A lone tryptophan sits on the β-sheet of small ribosomal subunit protein bS6 from Actinomycetota, the target here. The site around it mixes hydrophobic and charged side chains, and takes in a phenylalanine-bearing loop and a proline-rich tail.

Target sequence: MREYEVMLILPAEADEKVVSTAADRITKVVSTKGGEVSNIDRWGRRRFAFEIDHANEGYYVVVSFTAEPSSQTELDRVLNLADEVIRHKVIALPAKGRHAKRAEARGGRPRSIDPDPDPEASPAPA

Starting 64-residue minibinder: MSIEEIQEALFELFLRIMRLMRKGEDPELARRYLRRFERLLRRLKDAGKISEENVEEQLEFVKQ

The predicted pose of the binder on its target:
């Protein structure tokens, strides 16, 4: 059982019913293996850096939950199919009370965004 | 990185930056993610997908 957060981008006009519907989808998936939603953090309406589905604004929500890692594939599938979810991104949180043995160095964070000490690695190539 | 890969990385970086800043944790890591975030935004601008104003808007938002 691990802690996760998922960022959901919902339609800009999403109301509490839309937010609740999205959170319920998460609960249904994770509860089959003993997980649960623990928090819903409403970040509000925000403009995209790039256009998504012909829209440039969405309603951002971060949902905190616990789940078995094996629930992740089904959660991604369910959220991909949800009409009210424009985008989602799930991240695993560091395990509480465990020093991240090798996880910080290898697998606890996405490799494509590992913090580098200096941004010089991207000269103006083209 | 394709445009789609850059956009996915931007979403993940945004989530990680905002999480660290809202919780007030590990500001050095947040700053490193923010530099990567800016670099990828500028790649979208150079590719003609967003404007310089979009880059500045996104950077100002995450720095609040």
């Amino acid at each position: 059982m691990r802690e996760y957060e998922v960022m959901l981008i919902l339609p800009a006009e999403a109301d509490e019913k839309v937010v609740s519907t999205a959170a319920d989808r998460i609960t249904k998936v994770v509860s089959t293996k003993g997980g649960e939603v623990s928090n819903i953090d409403r970040w509000g309406r925000r403009r995209f850096a790039f256009e998504i589905d012909h829209a440039n604004e969405g309603y951002y929500v971060v949902v905190s939950f616990t789940a078995e890692p094996s629930s992740q594939t089904e959660l991604d599938r369910v959220l991909n199919l949800a009409d009210e979810v424009i985008r989602h991104k799930v991240i695993a949180l560091p395990a509480k009370g465990r020093h991240a043995k090798r996880a910080e160095a290898r697998g606890g964070r996405p490799r494509s965004i590992d913090p580098d000490p200096d941004p010089e690695a991207s000269p103006a190539p083209a | 990185m394709s445009i789609e890969e850059i956009q996915e990385a931007l979403f993940e970086l945004f989530l990680r930056i905002m999480r660290l800043m809202r919780k007030g944790e590990d500001p050095e890591l947040a700053r490193r993610y923010l530099r990567r975030f800016e670099r990828l935004l500028r790649r979208l601008k150079d590719a003609g997908k967003i404007s310089e104003e979009n880059v500045e808007e996104q950077l100002e938002f995450v720095k609040q």

All structures were modelled, and every effect on binding was predicted from their scores rather than measured.

Initially, binder helix 1 lay across the target's sheet, helix 2 reached the tail and target Phe50, and helix 3 ran beside target Arg46 to Ala49. Each mutant was made from the incumbent, the best design at that point, and compared with it. All mutations are in the binder.

L44G left predicted affinity about unchanged and was not kept. Removing this helix 2 side chain gave up most of its contact with target Phe50, but binder Ile3, Ile6 and Lys49 came against the ring, which may have compensated.

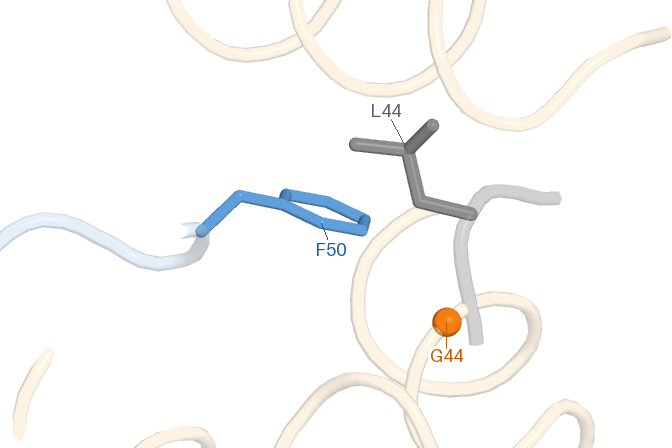
L44G beside target Phe50, with the old side chain in gray, the new in orange and target residues in blue. Dashes in these pictures mark polar contacts in a single prediction; some don't hold up in repeat predictions, and the text doesn't count them.

N54T+F61Q was superior by the score and became the incumbent. In helix 3, Thr54 rested against target Ala49, which asparagine had only grazed. Gln61 replaced the phenylalanine's packing against target Arg46 with backbone-mediated hydrogen bonds to Arg46 and Arg47. An amide plausibly suits exposed strand backbone, though neither mutation was tested alone.

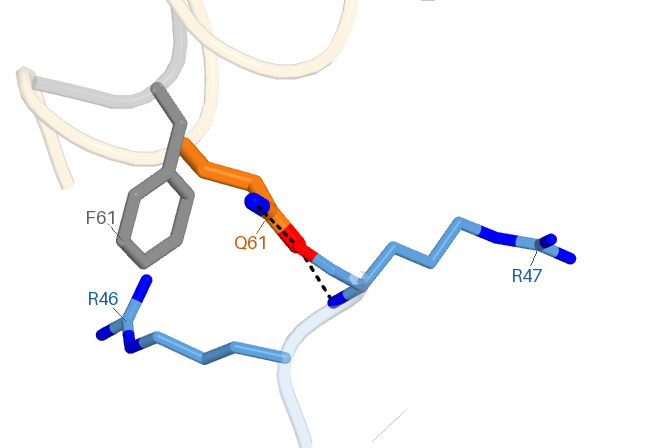
F61Q with target Arg46 and Arg47.

E8F+R16Q+R39L was predicted to weaken binding and was dropped. In helix 1, Phe8 could not keep the glutamate's salt bridge to target Arg87, and Gln16 lost the arginine's hold on the tail at Gly108 to Pro110. Binder position 39 made no lasting contact either way. The binder also shifted, further blurring the blame.

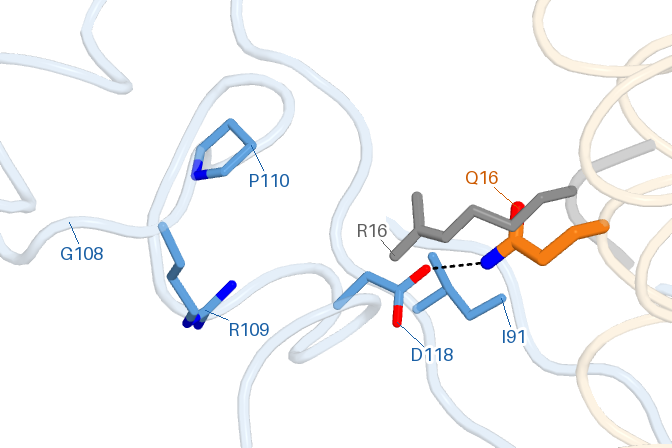
R16Q with target Ile91, Gly108, Arg109 and Pro110.

With E12I+F14R, predicted affinity decreased, so the incumbent stayed. Binder Ile12 still touched target Lys89 but could not pair with its charge. Binder Arg14 kept target Tyr60 while losing Trp43 and Arg46, and the binder moved. A cation may be a poor replacement for a ring that lay against an arginine.

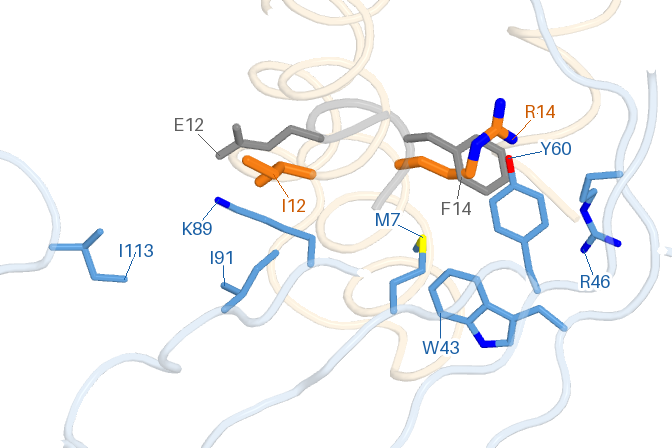
E12I+F14R with target Trp43, Arg46, Tyr60 and Lys89.

I50Y was inferior by the score and was discarded. This binder loop residue went from brushing target Ala49 to lying against both Ala49 and Phe50. The added contact does not explain the result, although the binder shifted, perhaps to accommodate the larger ring.

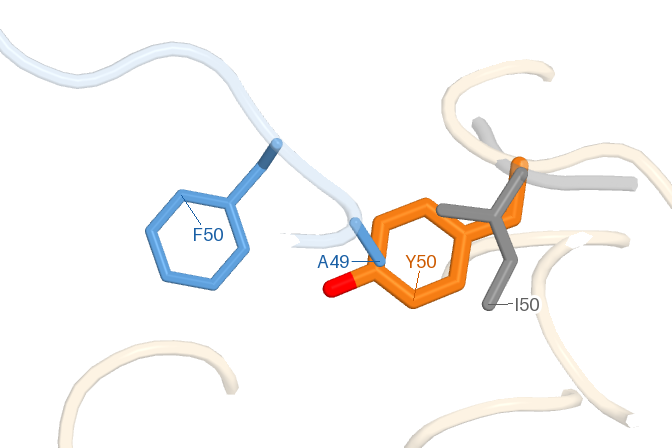
I50Y beside target Ala49 and Phe50.

R22K scored about level, and Arg22 stayed in helix 1. Lysine kept the packing against target Trp43 but lost both the salt bridge to Asp41 and the close approach to the like-charged Arg46. The lost attraction and relieved repulsion may have cancelled.

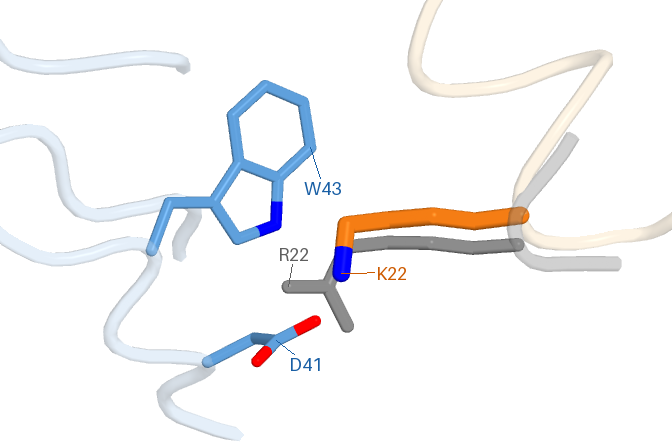
R22K with target Asp41 and Trp43.

The predicted effect of Q58N was negative, and it was rejected. Asn58 in helix 3 still met target Ala49 but no longer hydrogen-bonded to the backbone of Arg47. With one methylene fewer, the same amide probably could not reach.

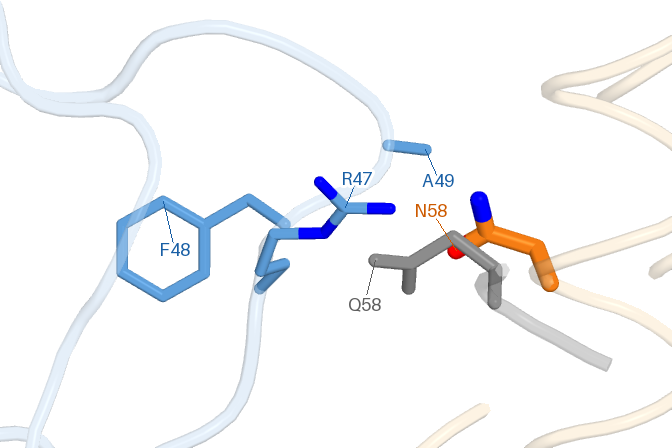
Q58N with target Arg47, Phe48 and Ala49.

Q7K increased predicted affinity and was carried forward. Both side chains lay against target Phe50 from helix 1, while binder Arg32 regained contact with target Pro115. Lysine's long aliphatic stem and terminal charge can suit an aromatic ring, but the contacts do not establish the cause.

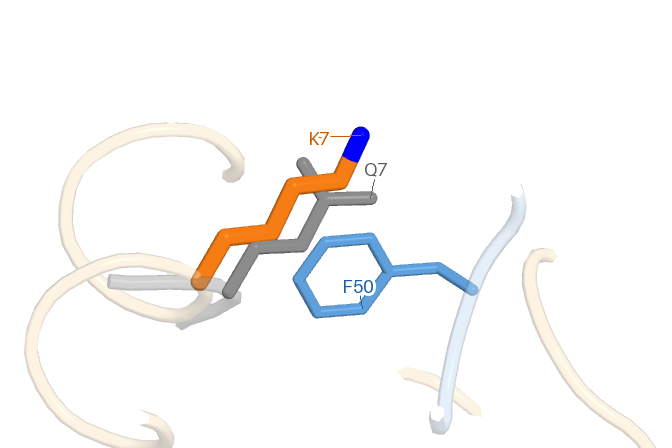
Q7K beside target Phe50.

L15M was predicted to strengthen binding and joined the incumbent. From the middle of helix 1, leucine had touched target Met7 and Ile91; methionine kept those and added Glu5, Val6 and Lys89. A flexible, unbranched chain may follow the sheet's surface more easily.

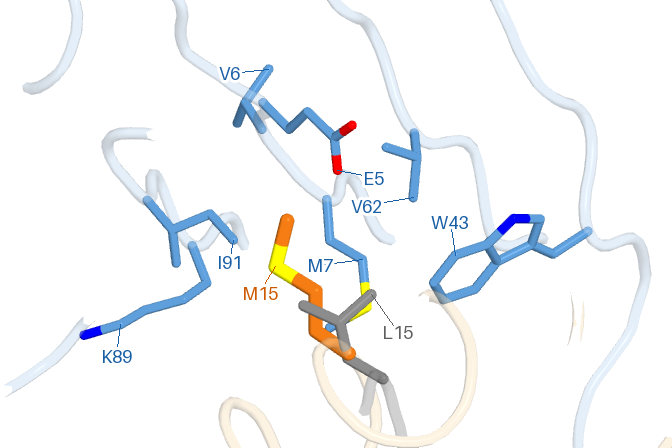
L15M among target Glu5, Val6, Met7, Lys89 and Ile91.

F11L+R16Y+S51T was more likely to bind, by the model, and took over as incumbent. Binder Leu11 kept target Phe50, Ile52 and Arg87 but released Met7 and Ile9. Binder Arg16 had by then been resting on target Ile91, whereas Tyr16 lay along the tail at Gly108, Arg109, Pro110 and Ile113. Binder loop position 51 stayed off the interface. The binder resettled, bringing its Leu10 onto target Phe50, so no single mutation can claim the gain.

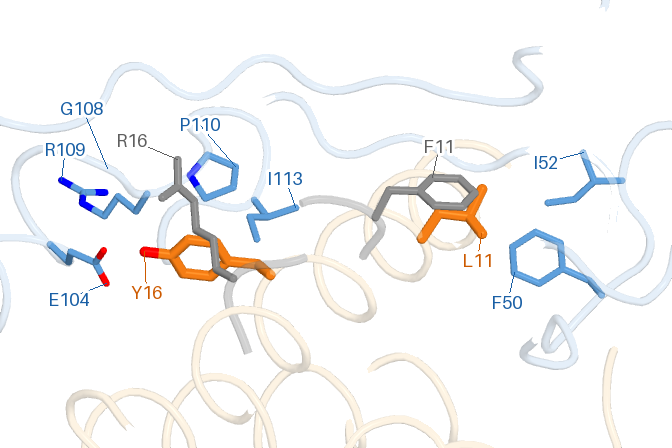
F11L+R16Y with target Phe50, Ile52, Arg109, Pro110 and Ile113.

R19E+R22Y lowered predicted affinity and was set aside. Binder Arg19 had formed salt bridges with target Glu5 and Glu104 while lying over Met7, Trp43 and Ile91. Glutamate found target Arg109 instead, but put negative charge beside Glu5. Binder Tyr22 kept target Trp43 and lost the bridge to Asp41. This end of helix 1 seems to need positive charge for its acidic neighbours.

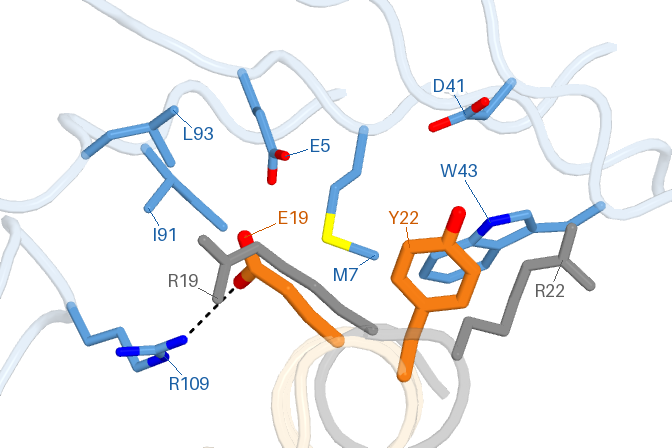
R19E+R22Y with target Glu5, Asp41, Trp43 and Arg109.

The reversion Y16R made no clear difference to the score, so tyrosine remained. Arginine kept target Ile113 but left Gly108 to Pro110 for the like-charged Lys89. The tie suggests that Tyr16 alone did not account for the earlier triple mutant's gain.

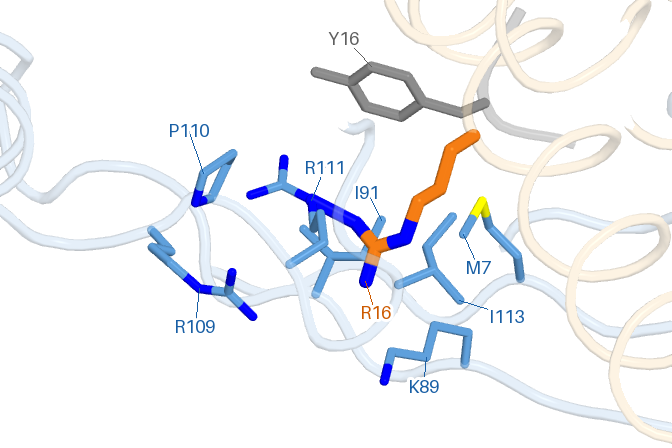
Y16R with target Lys89, Arg109, Pro110 and Ile113.

E8Q+L41I was less likely to bind, by the model, and was not retained. Neutral Gln8 lost the salt bridge to target Arg87, while position 41 in helix 2 only skimmed target Ala49 before and after. The missing charge pair is the likelier cause, though it was not isolated.

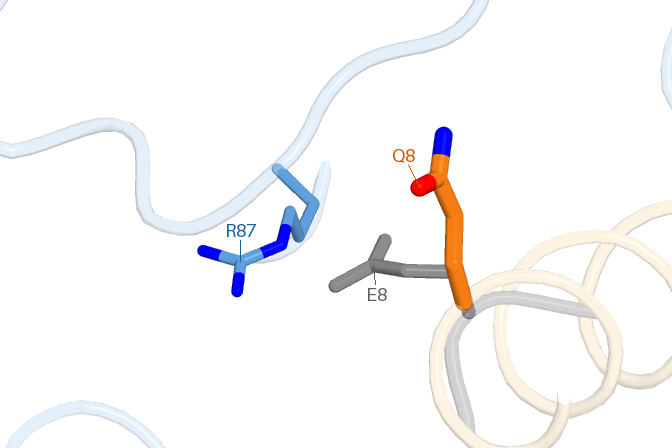
E8Q beside target Arg87.

F14Q+R19K+R36Y was far inferior by the score and was dropped. Binder Gln14 hydrogen-bonded to target Tyr60 but left Arg46. Binder Lys19 kept the bridge to target Glu5 and reached the Gly107 backbone, yet lost Glu104 and the packing over Met7, Trp43 and Ile91. In helix 2, Tyr36 traded a hydrogen bond to the backbone of target Ile113 for contact with Pro115. Thinner coverage of the sheet is a plausible explanation.

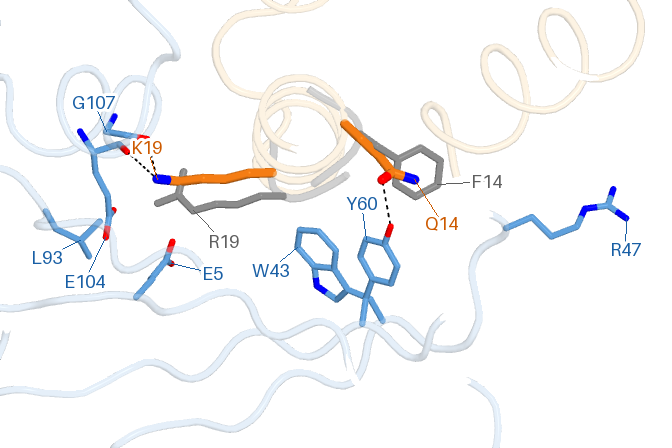
F14Q+R19K with target Glu5, Trp43, Tyr60, Glu104 and Gly107.

The predicted effect of M18S was roughly neutral, and the incumbent stood. Serine in helix 1 still touched target Trp43 but not Arg46, suggesting that methionine's extra reach contributed little.

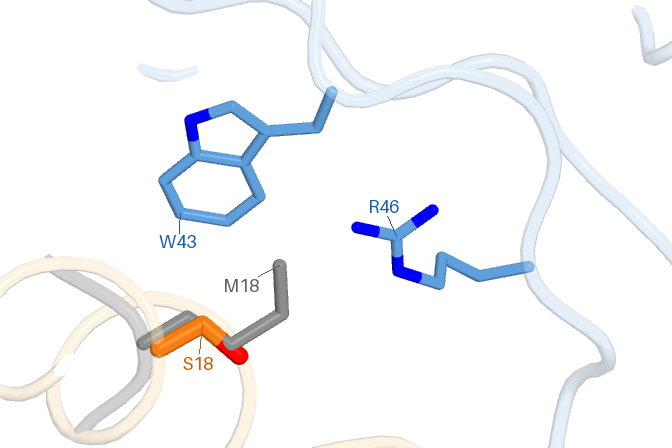
M18S with target Trp43 and Arg46.

K49E left the score essentially where it was and was not adopted. Neither side chain at this binder loop position engaged the target consistently, which fits the indifference to charge reversal.

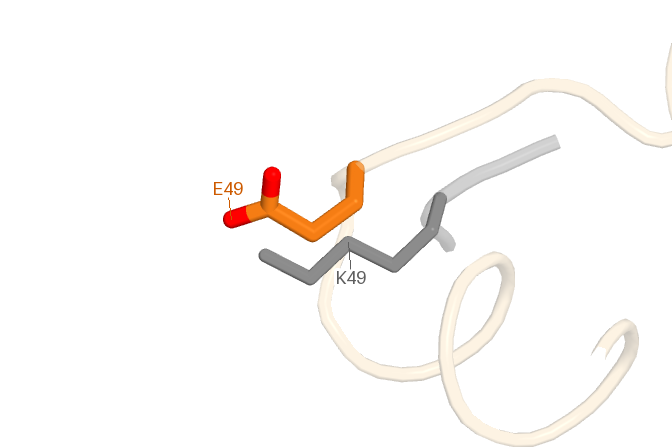
K49E, with no target residue near enough to draw.

R31E+R36M+V62L roughly tied with the incumbent, which stayed. Binder positions 31 and 62 had no persistent target partner. Binder Met36 still lay against target Ile113 without arginine's hydrogen bond to the backbone, so that bond looked dispensable.

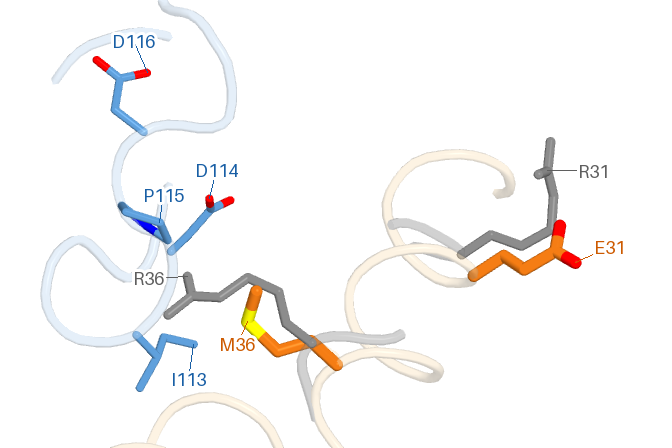
R31E+R36M with target Ile113 through Asp116.

M15K+L44M increased predicted affinity and was kept. Binder Lys15 retained target Met7 but released Ile9 and Tyr60, while binder Met44 met target Phe50 as leucine had. The binder shifted, bringing its Leu10, Leu11 and Phe14 onto target Phe48; its Leu11 left Phe50 and its Glu8 lost the bridge to Arg87. The new hydrophobic cluster may have outweighed those losses, but the mutations' separate roles are unknown.

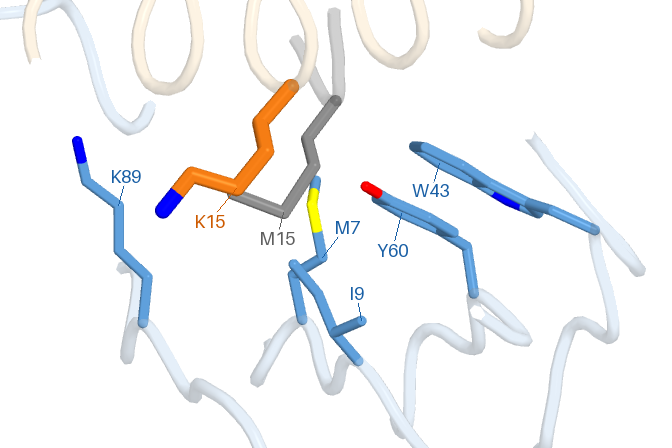
M15K with target Met7, Ile9, Trp43, Tyr60 and Lys89.

That mutant was the best overall, far superior to the start by the score and with a confidently predicted interface. Relative to the start, it carried Q7K+F11L+L15K+R16Y+L44M+S51T+N54T+F61Q.

Final sequence: MSIEEIKEALLELFKYIMRLMRKGEDPELARRYLRRFERLLRRMKDAGKITEETVEEQLEQVKQ

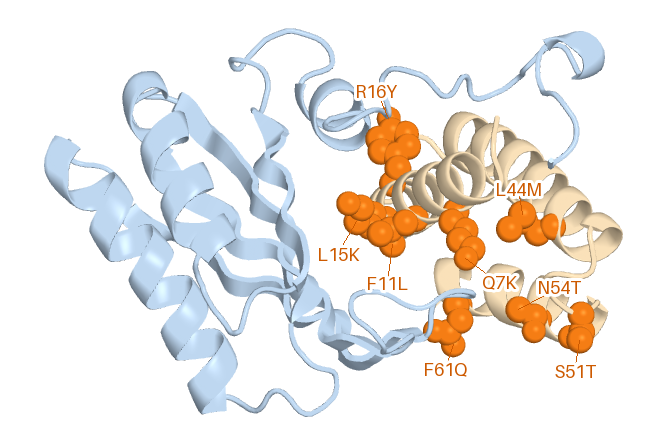
The final complex, with the target pale blue, the binder pale orange and side chains that differ from the start as orange spheres.

Against this target, the predictions favor a binder whose first helix carries most of the interface. Aliphatic side chains at binder positions 10 and 11 cover target Phe48, Phe50 and Ile52, with lysine preferred to glutamine at 7. Over the sheet, they favor an aromatic ring at 14, a long unbranched chain at 15, and arginine at 19, which combines packing with a salt bridge to target Glu5. Glutamate at 12 complements target Lys89, and either tyrosine or arginine serves at 16. On helix 3, they favor glutamines at 58 and 61 that reach the backbone of target Arg47, with threonine at 54 beside Ala49.

The things to avoid are shortening binder Gln58 and putting tyrosine at 50. On the less certain evidence of combined mutations, the predictions also disfavor polar replacements for binder Phe14, replacing its Arg19, and removing the acids at 8 and 12 while they have basic partners. Positions 18, 22, 31, 36, 44, 49 and 62 each tolerated a substitution with little predicted effect, and look like the places with most freedom.